Target, the mitochondrial ubiquinone biosynthesis protein COQ4 homolog from Rhabditida (possibly a single domain): MIAAMSEVTVLPSILKKIHSRMENDVEGRVILSKKPRVNESTVDRNYLRSLPDGTFGREYERFLEKLKTSPDNRPPVKYIDDLDLLYVMQRYRETHDFTHTILEMKPNMLGEVTVKYFEAIQLGLPMCISAAIFGGARLGPKHRQLFTTYYLPWIVETAIKCRLFIALDWESRFHLPISDIQKELGFQPFSLDK

Starting binder, a nanobody of 116 residues: QVQLVESGGGLVQPRGSLRLSCAASGFTLSEYTMSWYRQAPGKEREMVSTIISLSSYTNYSDSVKGRFTISRDNAKNTVYLHMNSLKPEDTAVYYCNASNRRPTPWGQGTQVTVSS

Here is the predicted structure of the unmutated complex.
Amino acid sequence: MIAAMSEVTVLPSILKKIHSRMENDVEGRVILSKKPRVNESTVDRNYLRSLPDGTFGREYERFLEKLKTSPDNRPPVKYIDDLDLLYVMQRYRETHDFTHTILEMKPNMLGEVTVKYFEAIQLGLPMCISAAIFGGARLGPKHRQLFTTYYLPWIVETAIKCRLFIALDWESRFHLPISDIQKELGFQPFSLDK
Amino acid sequence: QVQLVESGGGLVQPRGSLRLSCAASGFTLSEYTMSWYRQAPGKEREMVSTIISLSSYTNYSDSVKGRFTISRDNAKNTVYLHMNSLKPEDTAVYYCNASNRRPTPWGQGTQVTVSS
Repeated sequence: MIAAMSEVTVLPSILKKIHSRMENDVEGRVILSKKPRVNESTVDRNYLRSLPDGTFGREYERFLEKLKTSPDNRPPVKYIDDLDLLYVMQRYRETHDFTHTILEMKPNMLGEVTVKYFEAIQLGLPMCISAAIFGGARLGPKHRQLFTTYYLPWIVETAIKCRLFIALDWESRFHLPISDIQKELGFQPFSLDK
Repeated sequence: QVQLVESGGGLVQPRGSLRLSCAASGFTLSEYTMSWYRQAPGKEREMVSTIISLSSYTNYSDSVKGRFTISRDNAKNTVYLHMNSLKPEDTAVYYCNASNRRPTPWGQGTQVTVSS
């Protein structure tokens, strides 16, 4: 009960900080103003399929296809009364698969834990922090060794150095190679052969 | 109706310069991400340069980086590709395209030929 009340009071202040960081980004201001959504009605998957291999849009569509899922396969946000803060939470949830695609993290336990660490560092959302810690604890010994040795150092550095992902106009970049977006954001892709 | 008209192509000597123009009608260019593509005979169309709609962020393929500059003039509803230090490998039909989540039709393009 006390822990649940603490989460309720902490979440709005964290969302306000994210909102402020988005307002200080030229693209983030437009995102907050226009409030674009990412769902089955706003994402033209036929267009994405037509894009060249290695482009953000093509690989995002492959991510959705491999999971046999859609852009709006997320539970509704129910507990946020402020419409601007509600939108910040919605944008985070709707861009999570974009983050997987750009970081080249597969939708498996190791990839999901890695993305949750990234999101926890960039956003500070309580649910991201909890998912990162809980997910890390559930890794088997082999995956935990891989994660702590290779993924974690890379993702911590990446999350600190990169531009704020949630502020980006992702939908205007579908046609760009992932490598070009990675350069823009300021990080190197993950590789085990380092 | 959305239209993009490319112009400014021609025959040019190696190391020469050209400025391509892409005039937009039927939509406000500043609301769209604008890209230049090129297609050489027997090759696939490839992205050359992009200017993101609202941020002025610009992107270039490795083959043109440092030689080409994309810019736009919102008052004229026109995007430009300033091409310097042209090489025979730059010979292609150049197309502009607007995108904002959905494809736009391709125009006729403008031919650039760099003599060898």

Residues are numbered sequentially along each chain, without an antibody numbering scheme. The site on the target combines helical positions, including E27, V30, Y47, E171, S172, D180 and E184, with loop positions such as R37, T42, D44 and R173 to L176.

All structures and binding effects here come from computation, and none has been measured. Every edit is made to the binder, and each variant is compared with the reference, the best design up to that point.

## Variant 1

Q: T50 in CDR2 hydrogen-bonds to target H175 and rests against target L176, while S99 in CDR3 only grazes H175. Imagine a version differing only by T50->V/S99->R. How would its predicted affinity compare?

A: It is much lower, and no reliable binding pose emerges. Valine lacks the hydroxyl that bonds to H175, and arginine brings a long, charged chain to the same area. Either could be responsible.

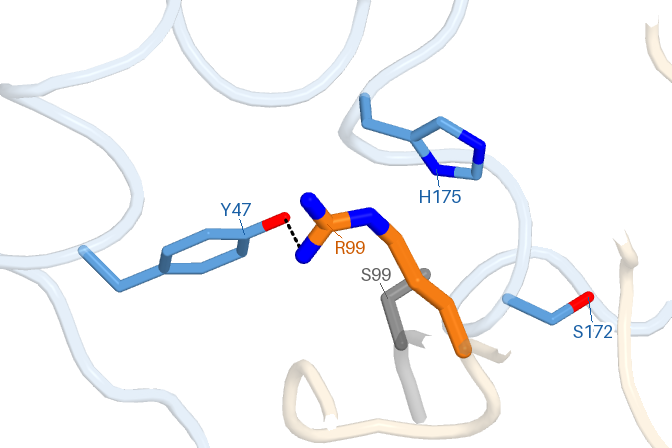
S99->R near target Y47, S172 and H175, with the old side chain in gray, the new one in orange and target residues in blue. Here and below, any dashes link polar atoms that lie close in one sampled model; the text counts only contacts that most of the models share.

## Variant 2

Q: S53 in CDR2 brushes target D169. R101 in CDR3 hydrogen-bonds to the target's R37 backbone and T42, and forms a salt bridge with its E171. What would you expect S53->K/R101->L to do to binding?

A: It is predicted to weaken it greatly, leaving the pose uncertain. Leucine cannot reproduce arginine's polar contacts, a plausible cause, although the lysine may contribute.

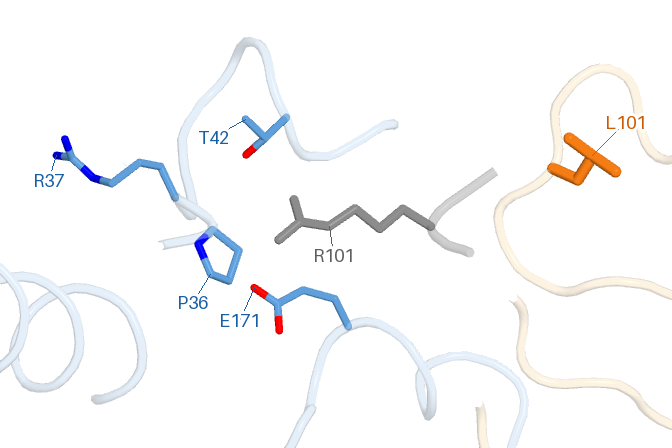
R101->L, laid onto the earlier design's pose, with target P36, R37, T42 and E171.

## Variant 3

Q: N59 in CDR2 lies against target D180. Is N59->K deleterious to binding?

A: Yes, the prediction is weaker binding, without a dependable pose. Lysine might seem a natural partner for aspartate, but its length may fit poorly here, and the target's own positive K183 is nearby.

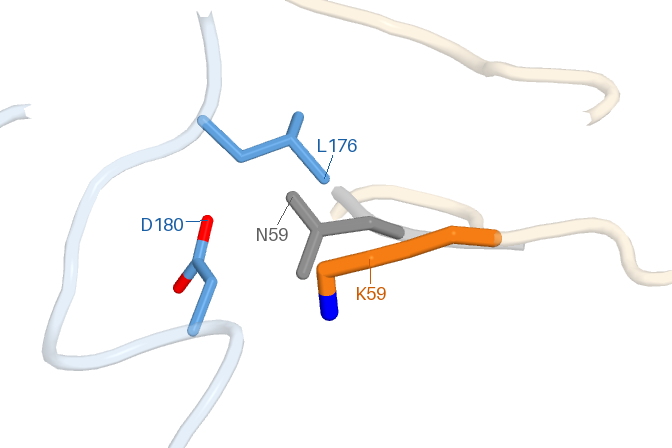
N59->K beside target L176 and D180.

## Variant 4

Q: With N59 still against target D180, does N59->R make a worse binder than the reference?

A: Yes, it is predicted to bind far worse, again with no settled pose. Together, the two edits suggest that this position suits a compact, neutral side chain better than a long, positive one.

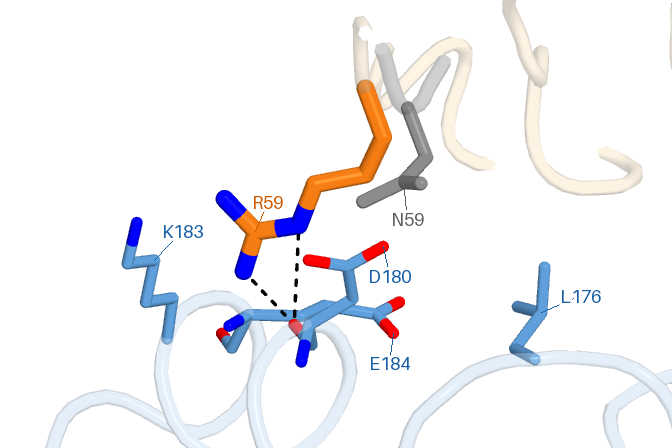
N59->R among target L176, D180, K183 and E184.

## Variant 5

Q: N100 in CDR3 makes only glancing contact with target S172. How would affinity compare after N100->Y alone?

A: Predicted affinity is much higher, and this variant becomes the reference. Y100 packs against target E171. Its broad ring probably covers surface that asparagine leaves unused, while its hydroxyl suits the polar surroundings.

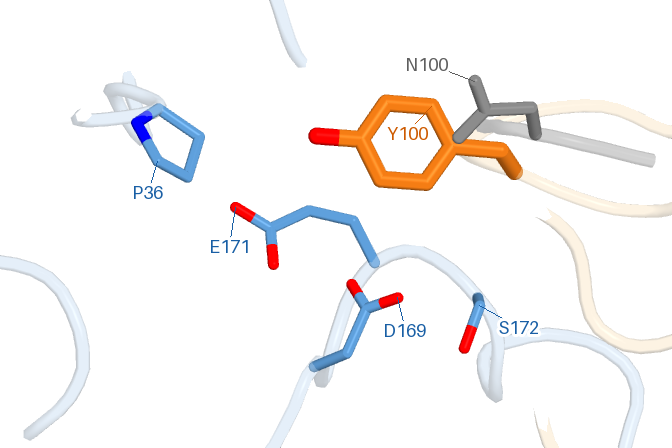
N100->Y with target P36, D169, E171 and S172.

## Variant 6

Q: In CDR2, S53 lightly touches target E27 and D169, and Y57 leans on target E184. What, if anything, would S53->V/Y57->H do to binding strength?

A: The expected result is a large loss, with no trustworthy pose. Histidine offers E184 a smaller ring, and branched valine may sit awkwardly between two acidic residues, but their effects cannot be separated.

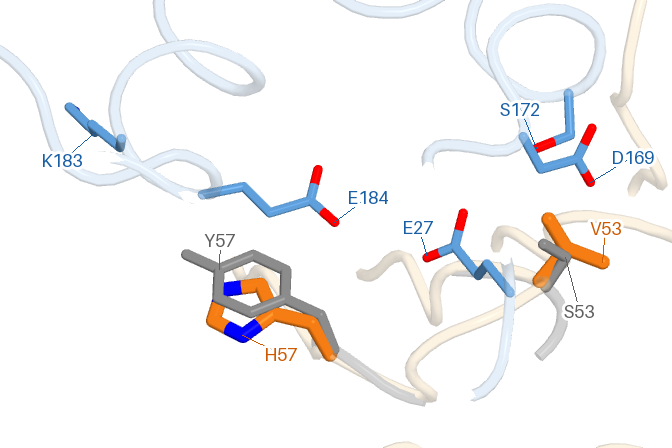
S53->V/Y57->H, laid onto the earlier design's pose, near target E27, D169, S172 and E184.

## Variant 7

Q: Next to S53, with its faint contacts to target E27 and D169, L54 packs against target V26 and V30. Is S53->P/L54->H deleterious?

A: No, it is predicted to be advantageous, and both edits enter the reference. P53 skims target D169 and S172, while H54 keeps V30 and trades V26 for target K34. Elsewhere, binder T50 gains packing against target H175, and Y100 loses its contact with target E171. Proline may stiffen CDR2, and histidine may suit this partly polar helix surface, but neither can be credited alone.

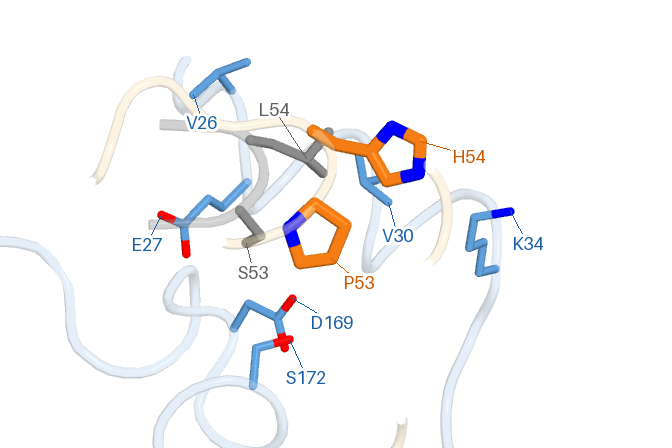
S53->P/L54->H with target V26, E27, V30, K34, D169 and S172.

## Variant 8

Q: S35 in CDR1 hydrogen-bonds to target H175, and Y57 lies against target E184. Is the binder worse after S35->G/Y57->K?

A: Yes, its computed binding is weaker. G35 makes no lasting contact, and K57 touches E184 without forming a salt bridge. Binder N59 also loses a hydrogen bond it has been making to target D180, amid small shifts around target S172 and T42. The lost bonds or the missing ring may explain the decline.

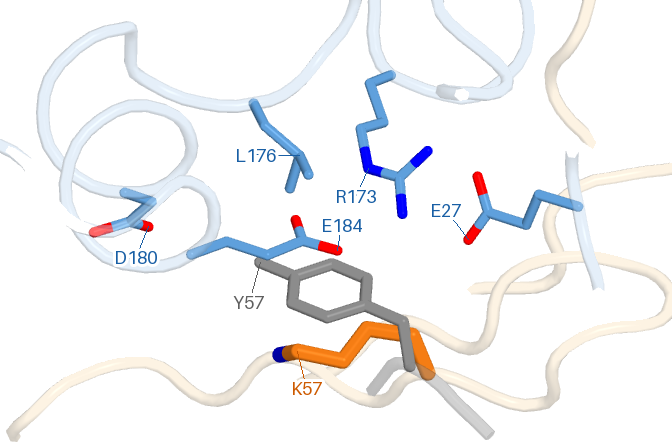
Y57->K near target R173, L176, D180 and E184.

## Variant 9

Q: Y57 contacts target E184. R102 in CDR3 forms a salt bridge with target D44 and packs against target Y47. Picture the reference with Y57->W/R102->W. Where would its affinity stand?

A: It is predicted to fall far below the reference, and the pose is unresolved. Tryptophan cannot keep the salt bridge, and either bulky ring could crowd its surroundings.

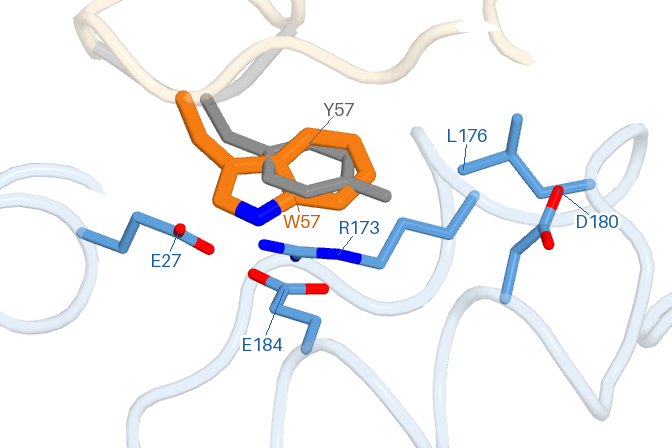
Y57->W near target R173, L176, D180 and E184.

## Variant 10

Q: In CDR1, T33 hydrogen-bonds to target S172, and S35 to target H175. What effect would you expect from T33->L/S35->R?

A: Modelled binding weakens sharply, and no convincing pose is found. Both edits replace a small hydroxyl-bearing side chain with a larger one, so lost hydrogen bonds and crowding are both plausible causes.

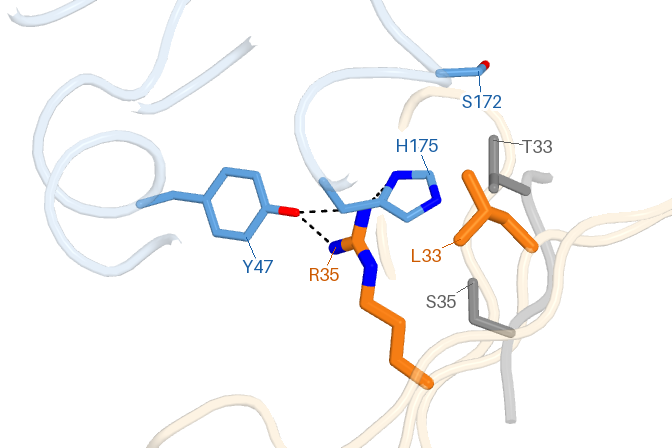
T33->L/S35->R with target Y47, S172 and H175.

## Variant 11

Q: Y57 rests on target E184, while Y100 currently has no steady contact with the target. Is Y57->R/Y100->K harmful to binding?

A: Yes, it is predicted to be very harmful, leaving no reliable pose. Acidic target residues nearby do not guarantee that positive charges will help. The edit at 100 also removes a ring that brought a large gain earlier, though this pair does not isolate its role.

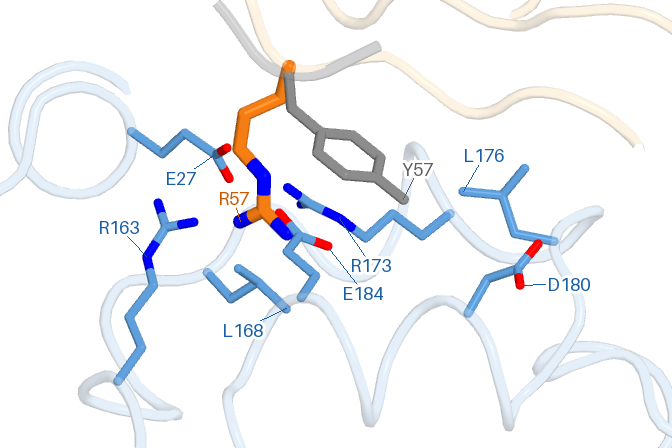
Y57->R, laid onto the earlier design's pose, near target R163, R173, D180 and E184.

## Variant 12

Q: S99 now makes no persistent contact with the target. Does S99->F leave the binder worse than the reference?

A: No, it is predicted to bind better and becomes the reference. F99 packs against target Y47, S172, F174 and H175. Binder T33 gains packing on S172 and H175 and a hydrogen bond to the S172 backbone, while binder S35 and T50 lose their hydrogen bonds to H175. Filling this aromatic-lined space apparently outweighs those losses. The arginine tried here earlier, alongside another edit, may have been too polar for it.

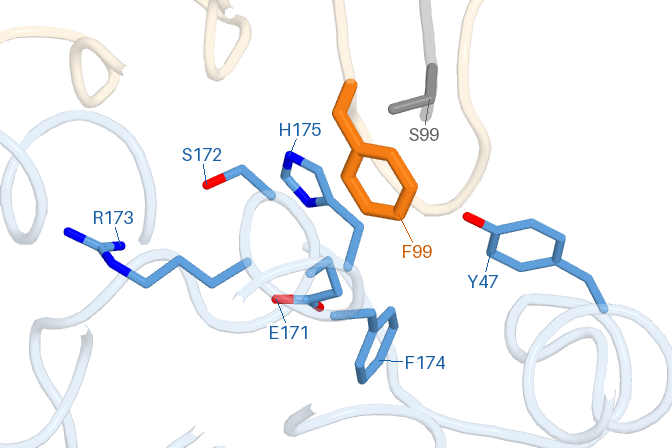
S99->F among target Y47, S172, F174 and H175.

## Variant 13

Q: N59 hydrogen-bonds to target D180. R101 bonds to the backbone of target R37, packs against target T42 and E171, and shares a backbone-to-backbone hydrogen bond with E171. How would a version with N59->R/R101->S compare in affinity?

A: Its predicted affinity is far lower. R59 does form a salt bridge with D180, and binder Y100 gains a hydrogen bond to target D169. However, S101 keeps only the backbone bond to E171, and binder T33 loses some of its hold on target S172. Both edits may contribute, and the new salt bridge evidently does not compensate.

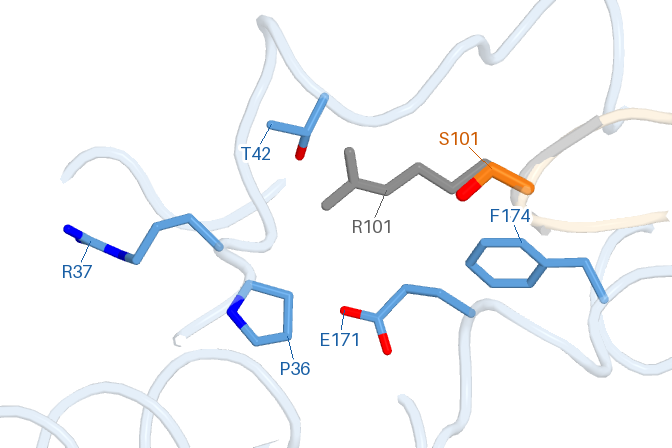
R101->S with target P36, R37, T42, E171 and F174.

## Variant 14

Q: R101 spans target R37, T42 and E171. What would you expect R101->N alone to do to binding?

A: It is predicted to weaken it. N101 retains the packing and backbone bond with E171 but reaches neither R37 nor T42. This single edit suggests that arginine's length and hydrogen-bonding tip matter, consistent with the variants carrying leucine or serine here.

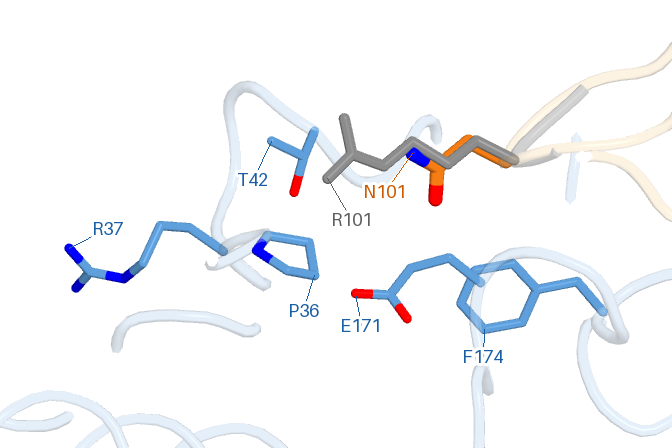
R101->N with target P36, R37, T42, E171 and F174.

## Variant 15

Q: I52 in CDR2 packs against target R173 and E184. Y57 also lies against E184 and hydrogen-bonds to its backbone. Is I52->L/Y57->F deleterious?

A: Yes, computed binding is weaker. L52 and F57 keep the same packing partners, but phenylalanine lacks the hydroxyl, and the bond to the E184 backbone disappears. That loss is a likely cause, though leucine's different shape may also matter.

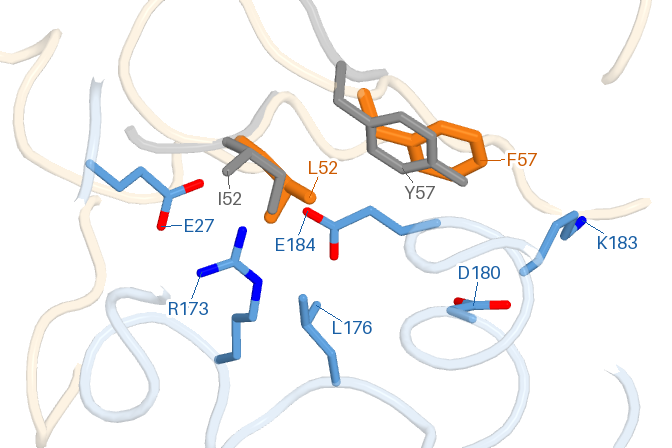
I52->L/Y57->F near target R173, L176, D180 and E184.

## The best design

The best design overall is variant 12, which carries S53->P/L54->H/S99->F/N100->Y. It is predicted to bind far better than the starting nanobody, and its interface is modelled with confidence.

Its sequence: QVQLVESGGGLVQPRGSLRLSCAASGFTLSEYTMSWYRQAPGKEREMVSTIIPHSSYTNYSDSVKGRFTISRDNAKNTVYLHMNSLKPEDTAVYYCNAFYRRPTPWGQGTQVTVSS

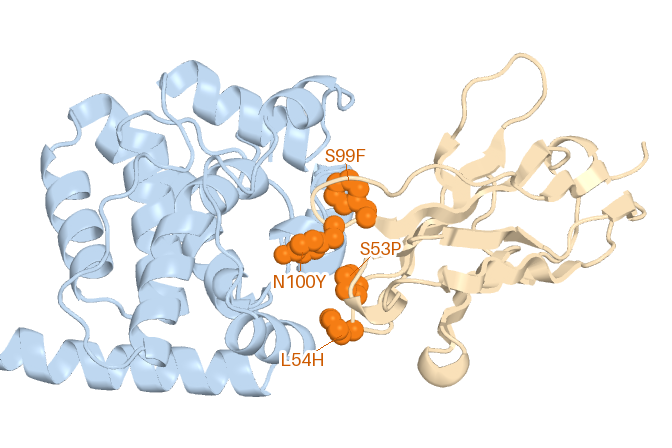
The whole final complex, with the target in pale blue, the binder in pale orange and the side chains that differ from the start as orange spheres.

## What this target wants

The predictions favor aromatic rings at binder positions 99 and 100, each supported by a single edit. F99 fills the space by target Y47, F174 and H175, and Y100 lies against target E171 and S172 in the final model. Next to them, position 101 favors arginine, long enough to link target R37, T42 and E171. R102 supplies a salt bridge to target D44 and joins P103 against target Y47.

In CDR2, the predictions favor P53 and H54 as a pair, facing target S172 and V30, and a compact, neutral N59 bonding to target D180. Hydrophobic I52 against target R173, Y57 bonding to the target's E184 backbone, and the small, polar T33 of CDR1 at target S172 also look worth keeping. Like R102, these three change only in paired edits, so their individual importance is less certain.

The predictions argue against shortening R101, swapping hydroxyl-bearing CDR1 residues for bulky ones, and adding lysine or arginine simply because an acidic target residue is close. They favor giving lightly engaged positions a well-fitting side chain while preserving the polar contacts at the edges of the site.